Side-chain changes at a nanobody interface with an Mth938-like protein

The starting design was a nanobody (VHH) whose three CDR loops lay across strand, helix and loop residues of an Mth938-like domain-containing protein from Hyphomicrobiales. All structures and binding outcomes here were computed, and none was measured. Numbering runs sequentially along each chain, without an antibody scheme.

Target sequence: MLRPGDLTRLGDRAPIASYGGGGFRIGQTRHDGSILILAGGVYAWPSPDIETGCAAIIERIRAREPADFFLLGTGATQIFPTAAVREAFELAGLGIEPMATSSACRTYNILLAEQRHFAAGLIAI

Starting nanobody: QVQLVESGGALVQPGGSLRLSCAASGFTGSPIRLRWYRQAPGKEREWVAGMYFITGDTSYEDSVKGRFTISRDDARNTVYLQMNSLKPEDTAVYYCNVRDSRDYWGQGTQVTVSS

The predicted pose of the binder on its target:
């Protein structure tokens, strides 16, 4: 269950140097588990399920950590969110872009280097 | 200024083929993905196929899998939708939709599959 203010901050936004083994190396630091990358930094995502968490994520982005779209790494394979999740993001004016986590990490690094305004949720593999 | 121009729509017989093009210009950052949508008269716009530019990953709506293929020509900044084995149910206006930071839409191209 994800609520506003419940996010554990892990560090600053930085390039993803590696992924796998159930986690991510962000800059110089390894983080186990799935992560949310928002305007304010990198946060733990302990129950990484967009279907149950989308309302809270949307609220956090709209209230405090604005972004133009949400990049979703769905694990080992691309998994499209349900119509309900896609509609919730659309109604919020916030695009959602699902892809396999490996693809999401590469995309994240390129978008970060271009200083783009986006958020990401990356399910660990 | 961002511009998306679809072309290639035509009248074809059932079983025929068409290749649609979406030419893109005016983007300042890397485009993230392109999707093809279609809209038949009196129906809602529906997703048909998509491609992520950075990874090249493609995906297709079930009713077009095996018949439609998305590809690109980076030198021409153009994405194609090859449509084979066309059916009357494929009749629609086809739109390309591209995201860089925001969504952009073309004006559409008419595909008509006459029985």
């Amino acid at each position: 269950m994800l609520r506003p203010g419940d996010l554990t901050r892990l560090g600053d936004r930085a390039p993803i140097a590696s992924y796998g083994g159930g986690g991510f190396r962000i800059g110089q630091t390894r983080h186990d588990g799935s992560i949310l990358i928002l305007a304010g930094g990198v946060y733990a995502w302990p129950s990484p399920d967009i279907e149950t968490g989308c309302a809270a994520i949307i609220e956090r982005i709209r209230a405090r950590e604005p972004a133009d779209f949400f990049l979703l790494g769905t694990g080992a394979t691309q998994i499209f969110p349900t119509a309900a999740v896609r509609e919730a993001f659309e109604l919020a004016g916030l695009g959602i872009e699902p892809m396999a986590t490996s693809s999401a990490c590469r995309t994240y690094n390129i978008l970060l280097a271009e200083q783009r305004h986006f958020a990401a949720g990356l399910i660990a593999i | 200024q961002v511009q998306l121009v679809e072309s290639g729509g035509a009248l074809v017989q059932p079983g025929g083929s068409l290749r649609l093009s979406c030419a893109a210009s005016g983007f300042t950052g890397s485009p993230i993905r392109l999707r093809w949508y279609r809209q038949a008269p009196g129906k809602e716009r529906e997703w048909v196929a998509g491609m992520y530019f950075i990874t090249g990953d493609t995906s297709y709506e079930d009713s077009v899998k095996g018949r439609f293929t998305i590809s690109r020509d980076d030198a021409r900044n153009t994405v194609y939708l090859q449509m084979n084995s066309l059916k009357p149910e494929d009749t629609a206006v086809y739109y390309c939709n591209v995201r860089d930071s925001r969504d952009y839409w073309g004006q559409g191209t008419q595909v008509t599959v006459s029985s």

The binder's R33, R35 and R99 formed salt bridges with E97 on a target strand, while its Y52 hydrogen-bonded to E97 and the P98 backbone and lay against M99. In CDR1, S30 bonded to the target's E114 and R116, and I32 rested on F69 and L111. In CDR2, I54, T55 and D57 met the target helix spanning S103 to I110, and S59 touched the target's F80. In CDR3, D100 and S101 reached the target's R116 and D68, respectively.

The first mutant combined I to Y at position 32 with S to T at position 59, and was predicted to weaken binding greatly. No reliable pose emerged. Tyrosine may have been too bulky for isoleucine's place against the target's F69 and L111, although the paired change prevented a firm attribution.

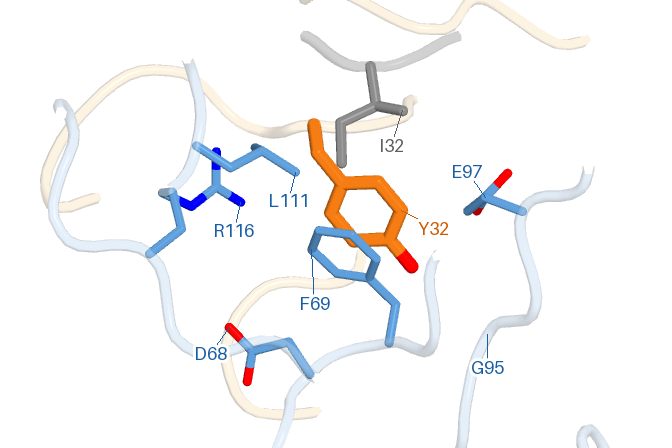
I to Y at position 32 near target F69 and L111, with the old side chain gray, the new one orange and target residues blue. In every panel, a dashed line is a polar contact in that particular model; the text follows the consensus of the predictions, so the two can differ.

Changing R to N at position 35 and R to H at position 99 was predicted to give a poorer binder. N35 lost steady contact, and H99 kept only a hydrogen bond to the target's E97, to which Y52 no longer bonded. A new salt bridge from D100 to the target's R116 apparently could not offset losing two at E97.

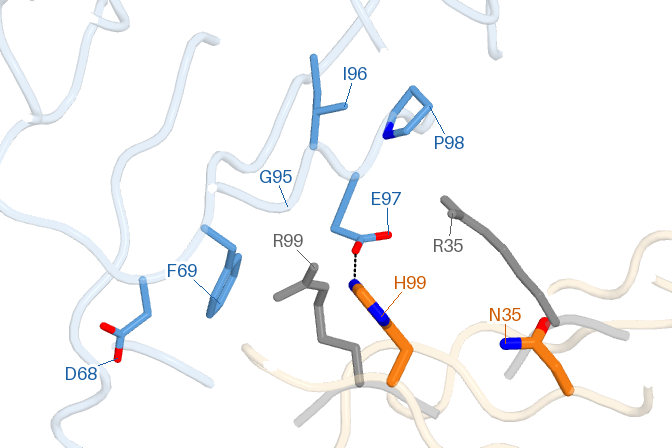
R to N at position 35 and R to H at position 99, near target F69 and E97.

Together, I to L at position 32 and D to S at position 100 appeared to favor binding in the model. Leucine kept the target's F69 but exchanged L111 for E97, while serine preserved the backbone hydrogen bond to R116. The binder's S30 lost its bond to E114 and S101 drew away from D68, so the contacts did not readily explain the gain. Both changes were carried forward.

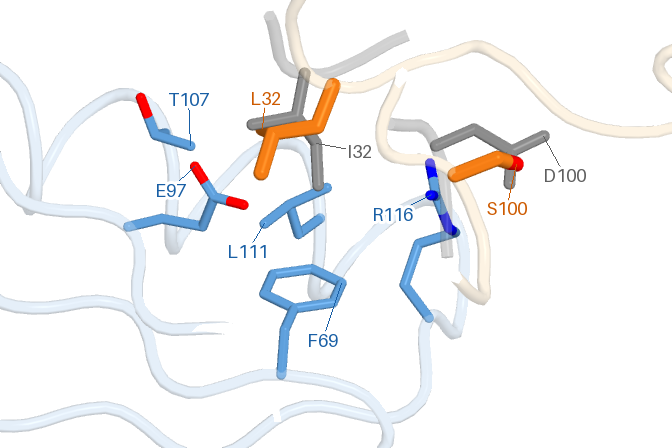
I to L at position 32 and D to S at position 100, near target F69, E97 and R116.

With R to K at position 35 and S to Q at position 59, the binder was expected to hold more loosely than the best design so far. Lysine retained the charge but lost the salt bridge to the target's E97, perhaps lacking arginine's reach. Glutamine left the target's F80 and only grazed Q78, and the binder's framework W47 also lost its contact with F80.

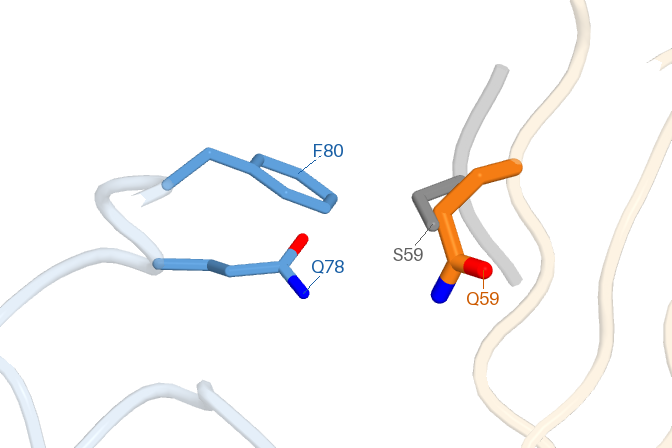
S to Q at position 59, near target Q78 and F80.

Changing S to R at position 59 and R to Q at position 99 sharply weakened predicted binding, leaving no dependable pose. Neutral glutamine could not form arginine's salt bridge to the target's E97, and a long side chain may have fitted poorly beside F80.

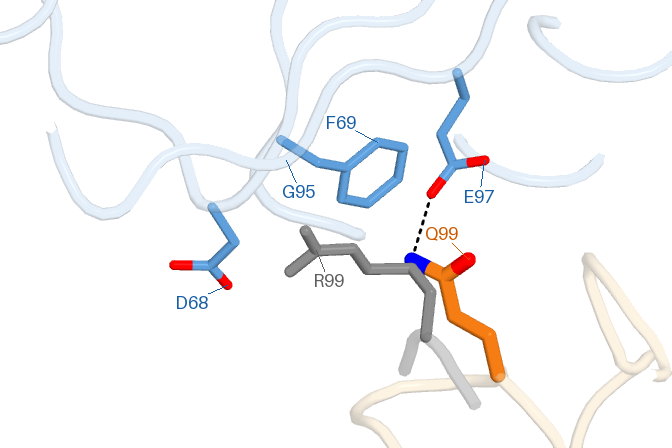
R to Q at position 99, near target F69 and E97.

The mutant with D to N at position 57 and R to L at position 99 was predicted to be a far poorer binder. The model could not place it confidently. Leucine offered no charge to the target's E97, and asparagine altered the group that had bonded to S103; either could have contributed.

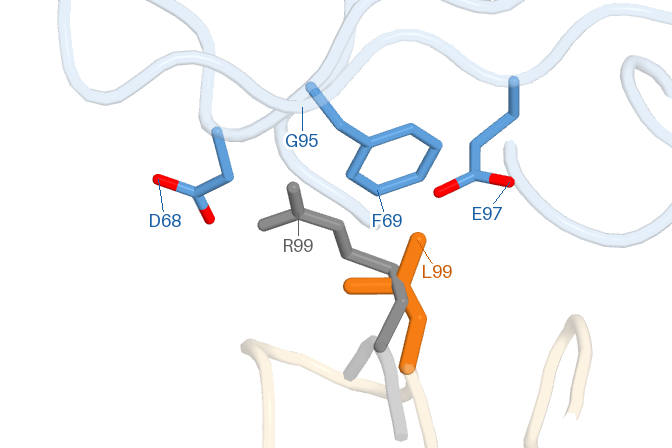
R to L at position 99, near target F69 and E97.

Taken together, Y to F at position 52 and I to L at position 54 appeared strongly to disfavor binding in the model, which found no convincing pose. Phenylalanine lacked the hydroxyl available for bonding to the target's E97 and P98 backbone. Leucine moved the branch point of a side chain that had fitted against T107, I110 and L111.

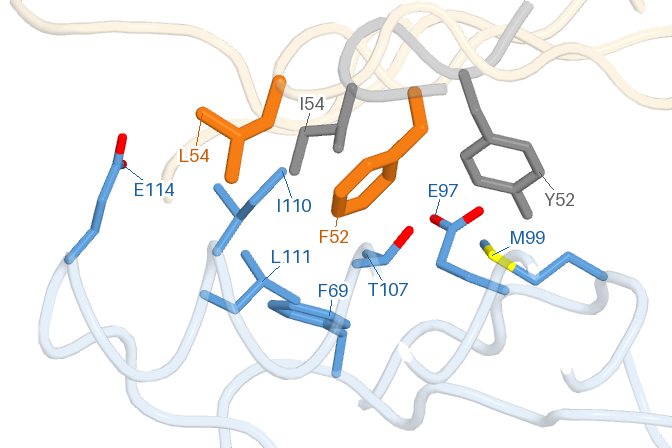
Y to F at position 52 and I to L at position 54, near target E97, M99, T107 and I110.

After L to F at position 32 and T to I at position 55, the predicted hold was much looser. Phenylalanine added contacts with the target's T107 and L111, and I55 still touched S103. However, the binder's I54 lost T107 and S30 lost its backbone bond to R116, suggesting that the extra bulk displaced neighbors.

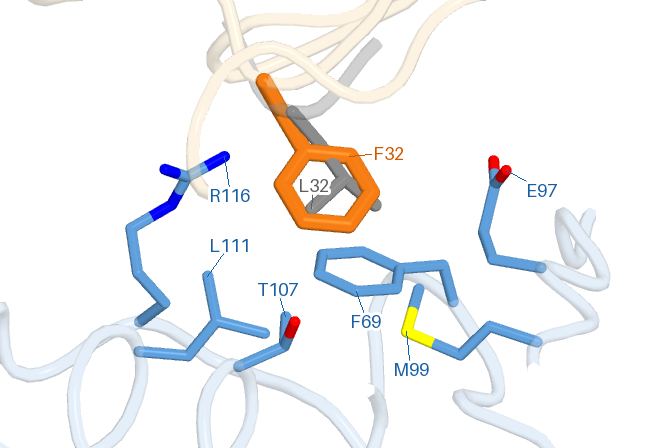
L to F at position 32, near target F69, E97, T107 and L111.

Changing Y to K at position 52 and R to T at position 99 weakened predicted binding. Lysine still touched the target's M99 but bonded to Q78 in place of E97 and P98. Threonine scarcely reached E97, and the binder's R35 lost its salt bridge too, so much of the network around that glutamate came apart.

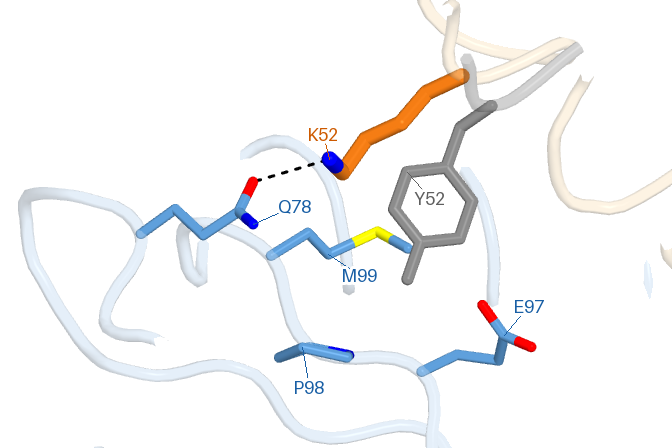
Y to K at position 52, near target Q78, E97, P98 and M99.

Alone, S to T at position 59 was predicted to leave a poorer binder. Threonine merely brushed the target's Q78, and both it and the binder's W47 lost F80. Even one added methyl group seemed to disturb this patch.

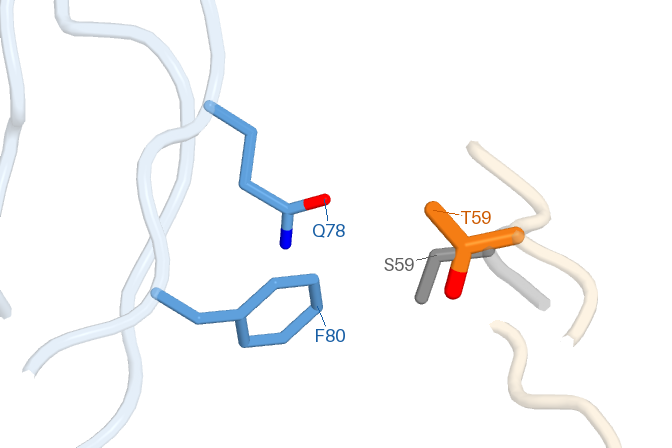
S to T at position 59, near target Q78 and F80.

On its own, S to W at position 30 appeared to disfavor binding in the prediction. The backbone bond to the target's R116 disappeared, and the large ring found no lasting partner on this charged surface.

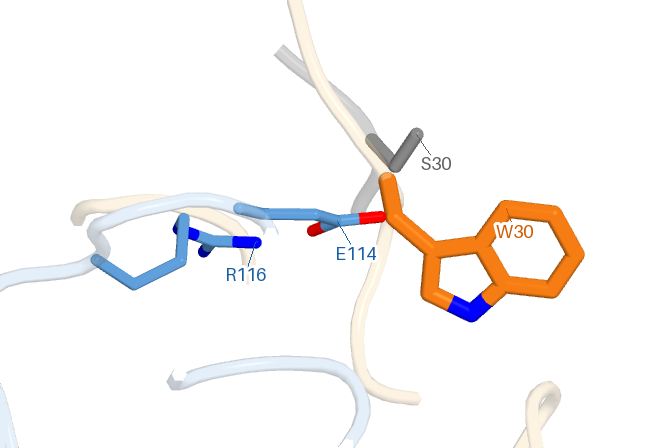
S to W at position 30, near target E114 and R116.

With I to V at position 54 and S to G at position 59, the binder was expected to hold far more loosely. Valine kept the target's I110 but no longer reached T107 or L111, and glycine lost F80. Shortening both side chains probably left two patches underfilled.

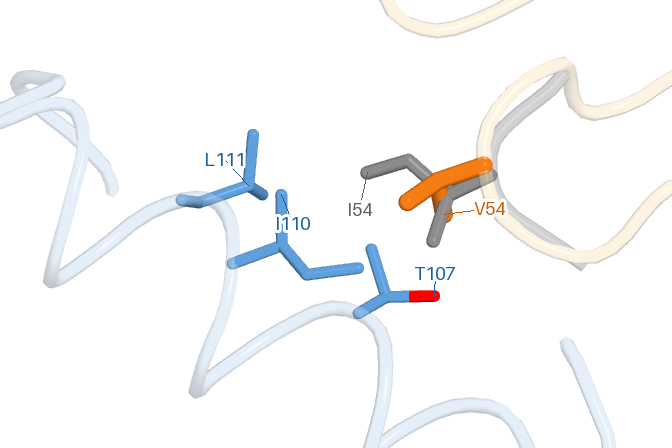
I to V at position 54, near target T107, I110 and L111.

Changing G to N at position 29 and T to A at position 55 improved predicted binding. Asparagine lay against the target's R116, where glycine had made no steady contact, and alanine still touched S103, suggesting that threonine's hydroxyl was dispensable. The binder's R99 traded its F69 contact for a bond to the target's D68 backbone. Neither change could be credited separately, and both were kept.

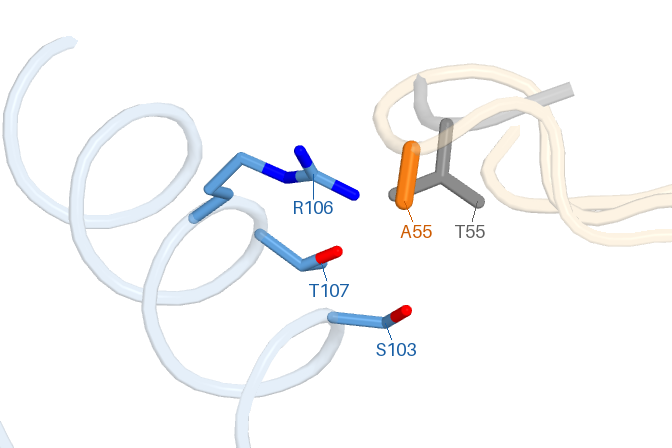
T to A at position 55, near target S103, R106 and T107.

The mutant with Y to D at position 52 and R to T at position 99 was predicted to be a much poorer binder than this updated design, with no trustworthy pose. It removed a positive partner of the target's E97 and introduced a negative charge nearby, which probably repelled the glutamate.

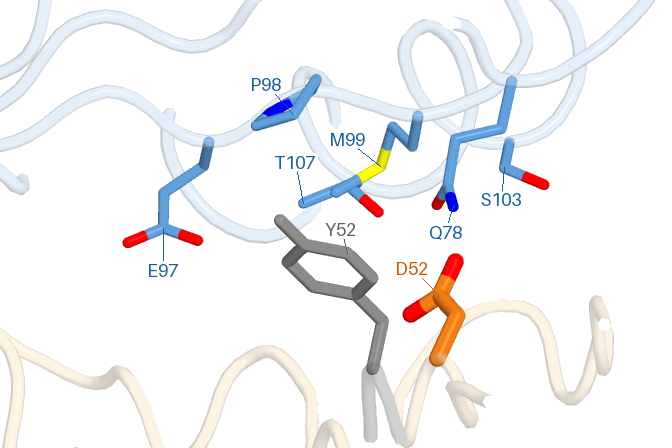
Y to D at position 52, near target E97, P98 and M99.

By itself, Y to N at position 52 appeared to disfavor binding in the model. The pose shifted, and asparagine bonded to the target's S103 and T107. The binder's R33 gave up its E97 salt bridge for Q78, P98 and M99, while N29 and S30 lost R116. Tyrosine therefore seemed to hold the whole interface in register.

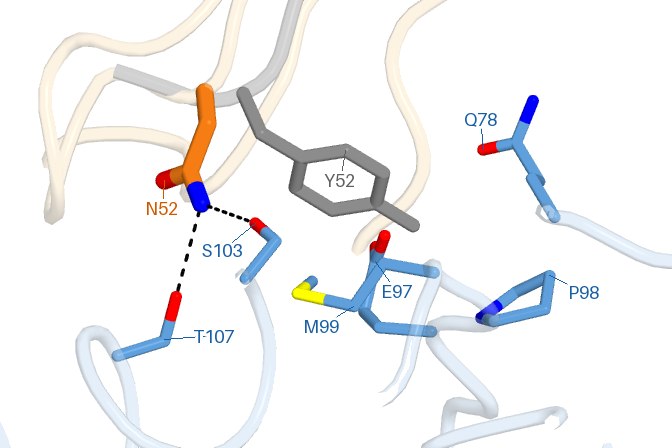
Y to N at position 52, near target E97, S103 and T107.

After R to F at position 33 and D to S at position 57, the predicted hold was far looser, and no pose was reliable. Phenylalanine could not replace the salt bridge to the target's E97, and serine may have been too short to bond to S103.

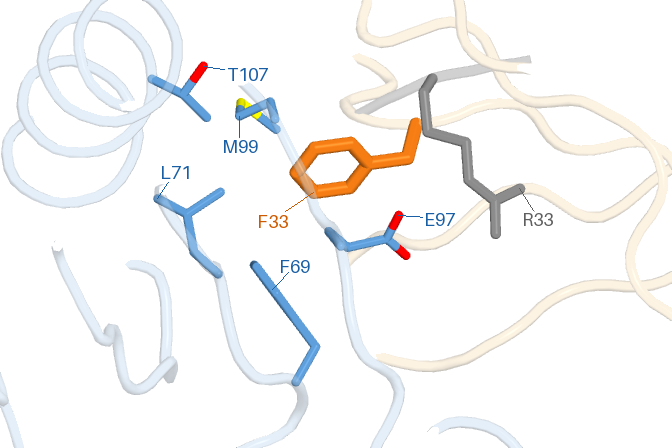
R to F at position 33, near target E97 and M99.

Changing L to P at position 32 greatly weakened predicted binding, and the placement became uncertain. Proline restricts the backbone and lacks an amide hydrogen, so it may have distorted CDR1 besides removing leucine's packing against the target's F69 and E97.

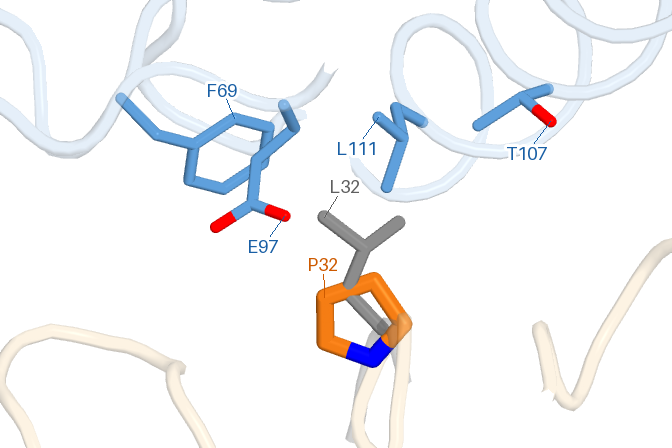
L to P at position 32, overlaid on the earlier pose near target F69 and E97.

The change from S to R at position 30 was predicted to give a better binder. Arginine kept the backbone bond to the target's R116 and lay along E114, forming a salt bridge. The binder's R99 returned from the D68 backbone to F69, and S100 regained its bond to R116. Given tryptophan's result here, complementary charge seemed more useful than bulk. This change was retained.

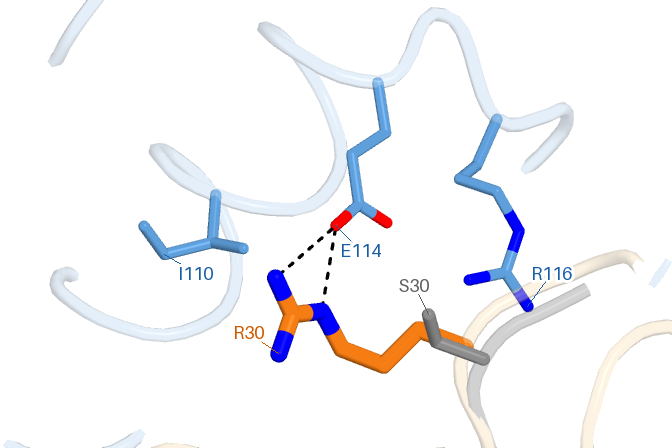
S to R at position 30, near target E114 and R116.

Together, D to L at position 57 and S to P at position 101 appeared strongly to disfavor binding in the prediction. Leucine lost the hydrogen bond to the target's S103, while proline settled against D68. The binder's R99 gained a salt bridge to the target's E90, but its D103 came close to that same negative charge, and R30, R33 and W47 all lost packing.

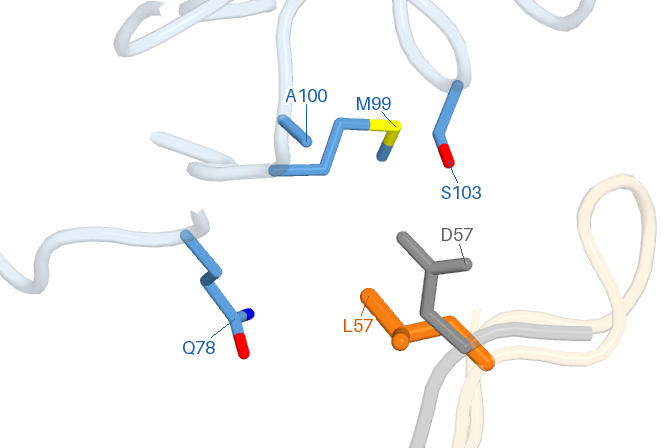
D to L at position 57, near target Q78, M99 and S103.

The best design overall carried N29, R30, L32, A55 and S100. It was predicted to bind far better than the starting design, with a confidently modelled interface.

Final nanobody: QVQLVESGGALVQPGGSLRLSCAASGFTNRPLRLRWYRQAPGKEREWVAGMYFIAGDTSYEDSVKGRFTISRDDARNTVYLQMNSLKPEDTAVYYCNVRSSRDYWGQGTQVTVSS

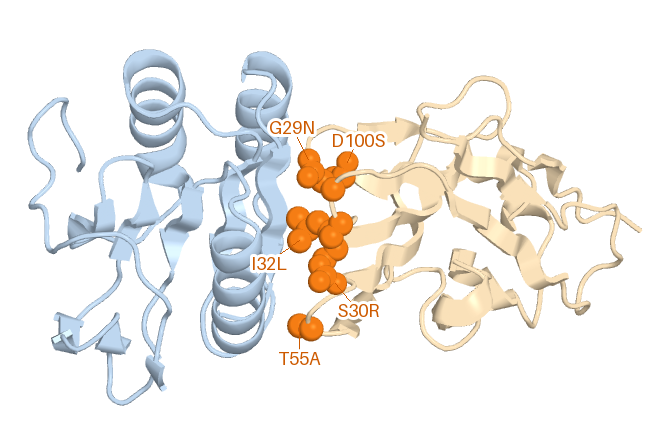
The final complex, with the target pale blue, the binder pale orange and side chains differing from the start as orange spheres.

Overall, the predictions favored surrounding the target's E97 with binder arginines at positions 33, 35 and 99 and tyrosine at 52, although the arginines were only changed in pairs with other changes. They favored arginine at 30 for the target's E114, with backbone bonds from 30 and 100 and packing from N29 at R116. The target's F69 suited a medium aliphatic residue at 32, and its helix suited isoleucine at 54, a small residue at 55 and aspartate at 57. Serine at 59, alongside W47, best suited the target's F80. The changes to avoid, on these predictions, were loss of positive charge or of the tyrosine around E97, proline at 32, tryptophan at 30, enlargement at 59 and probably aromatic bulk at 32.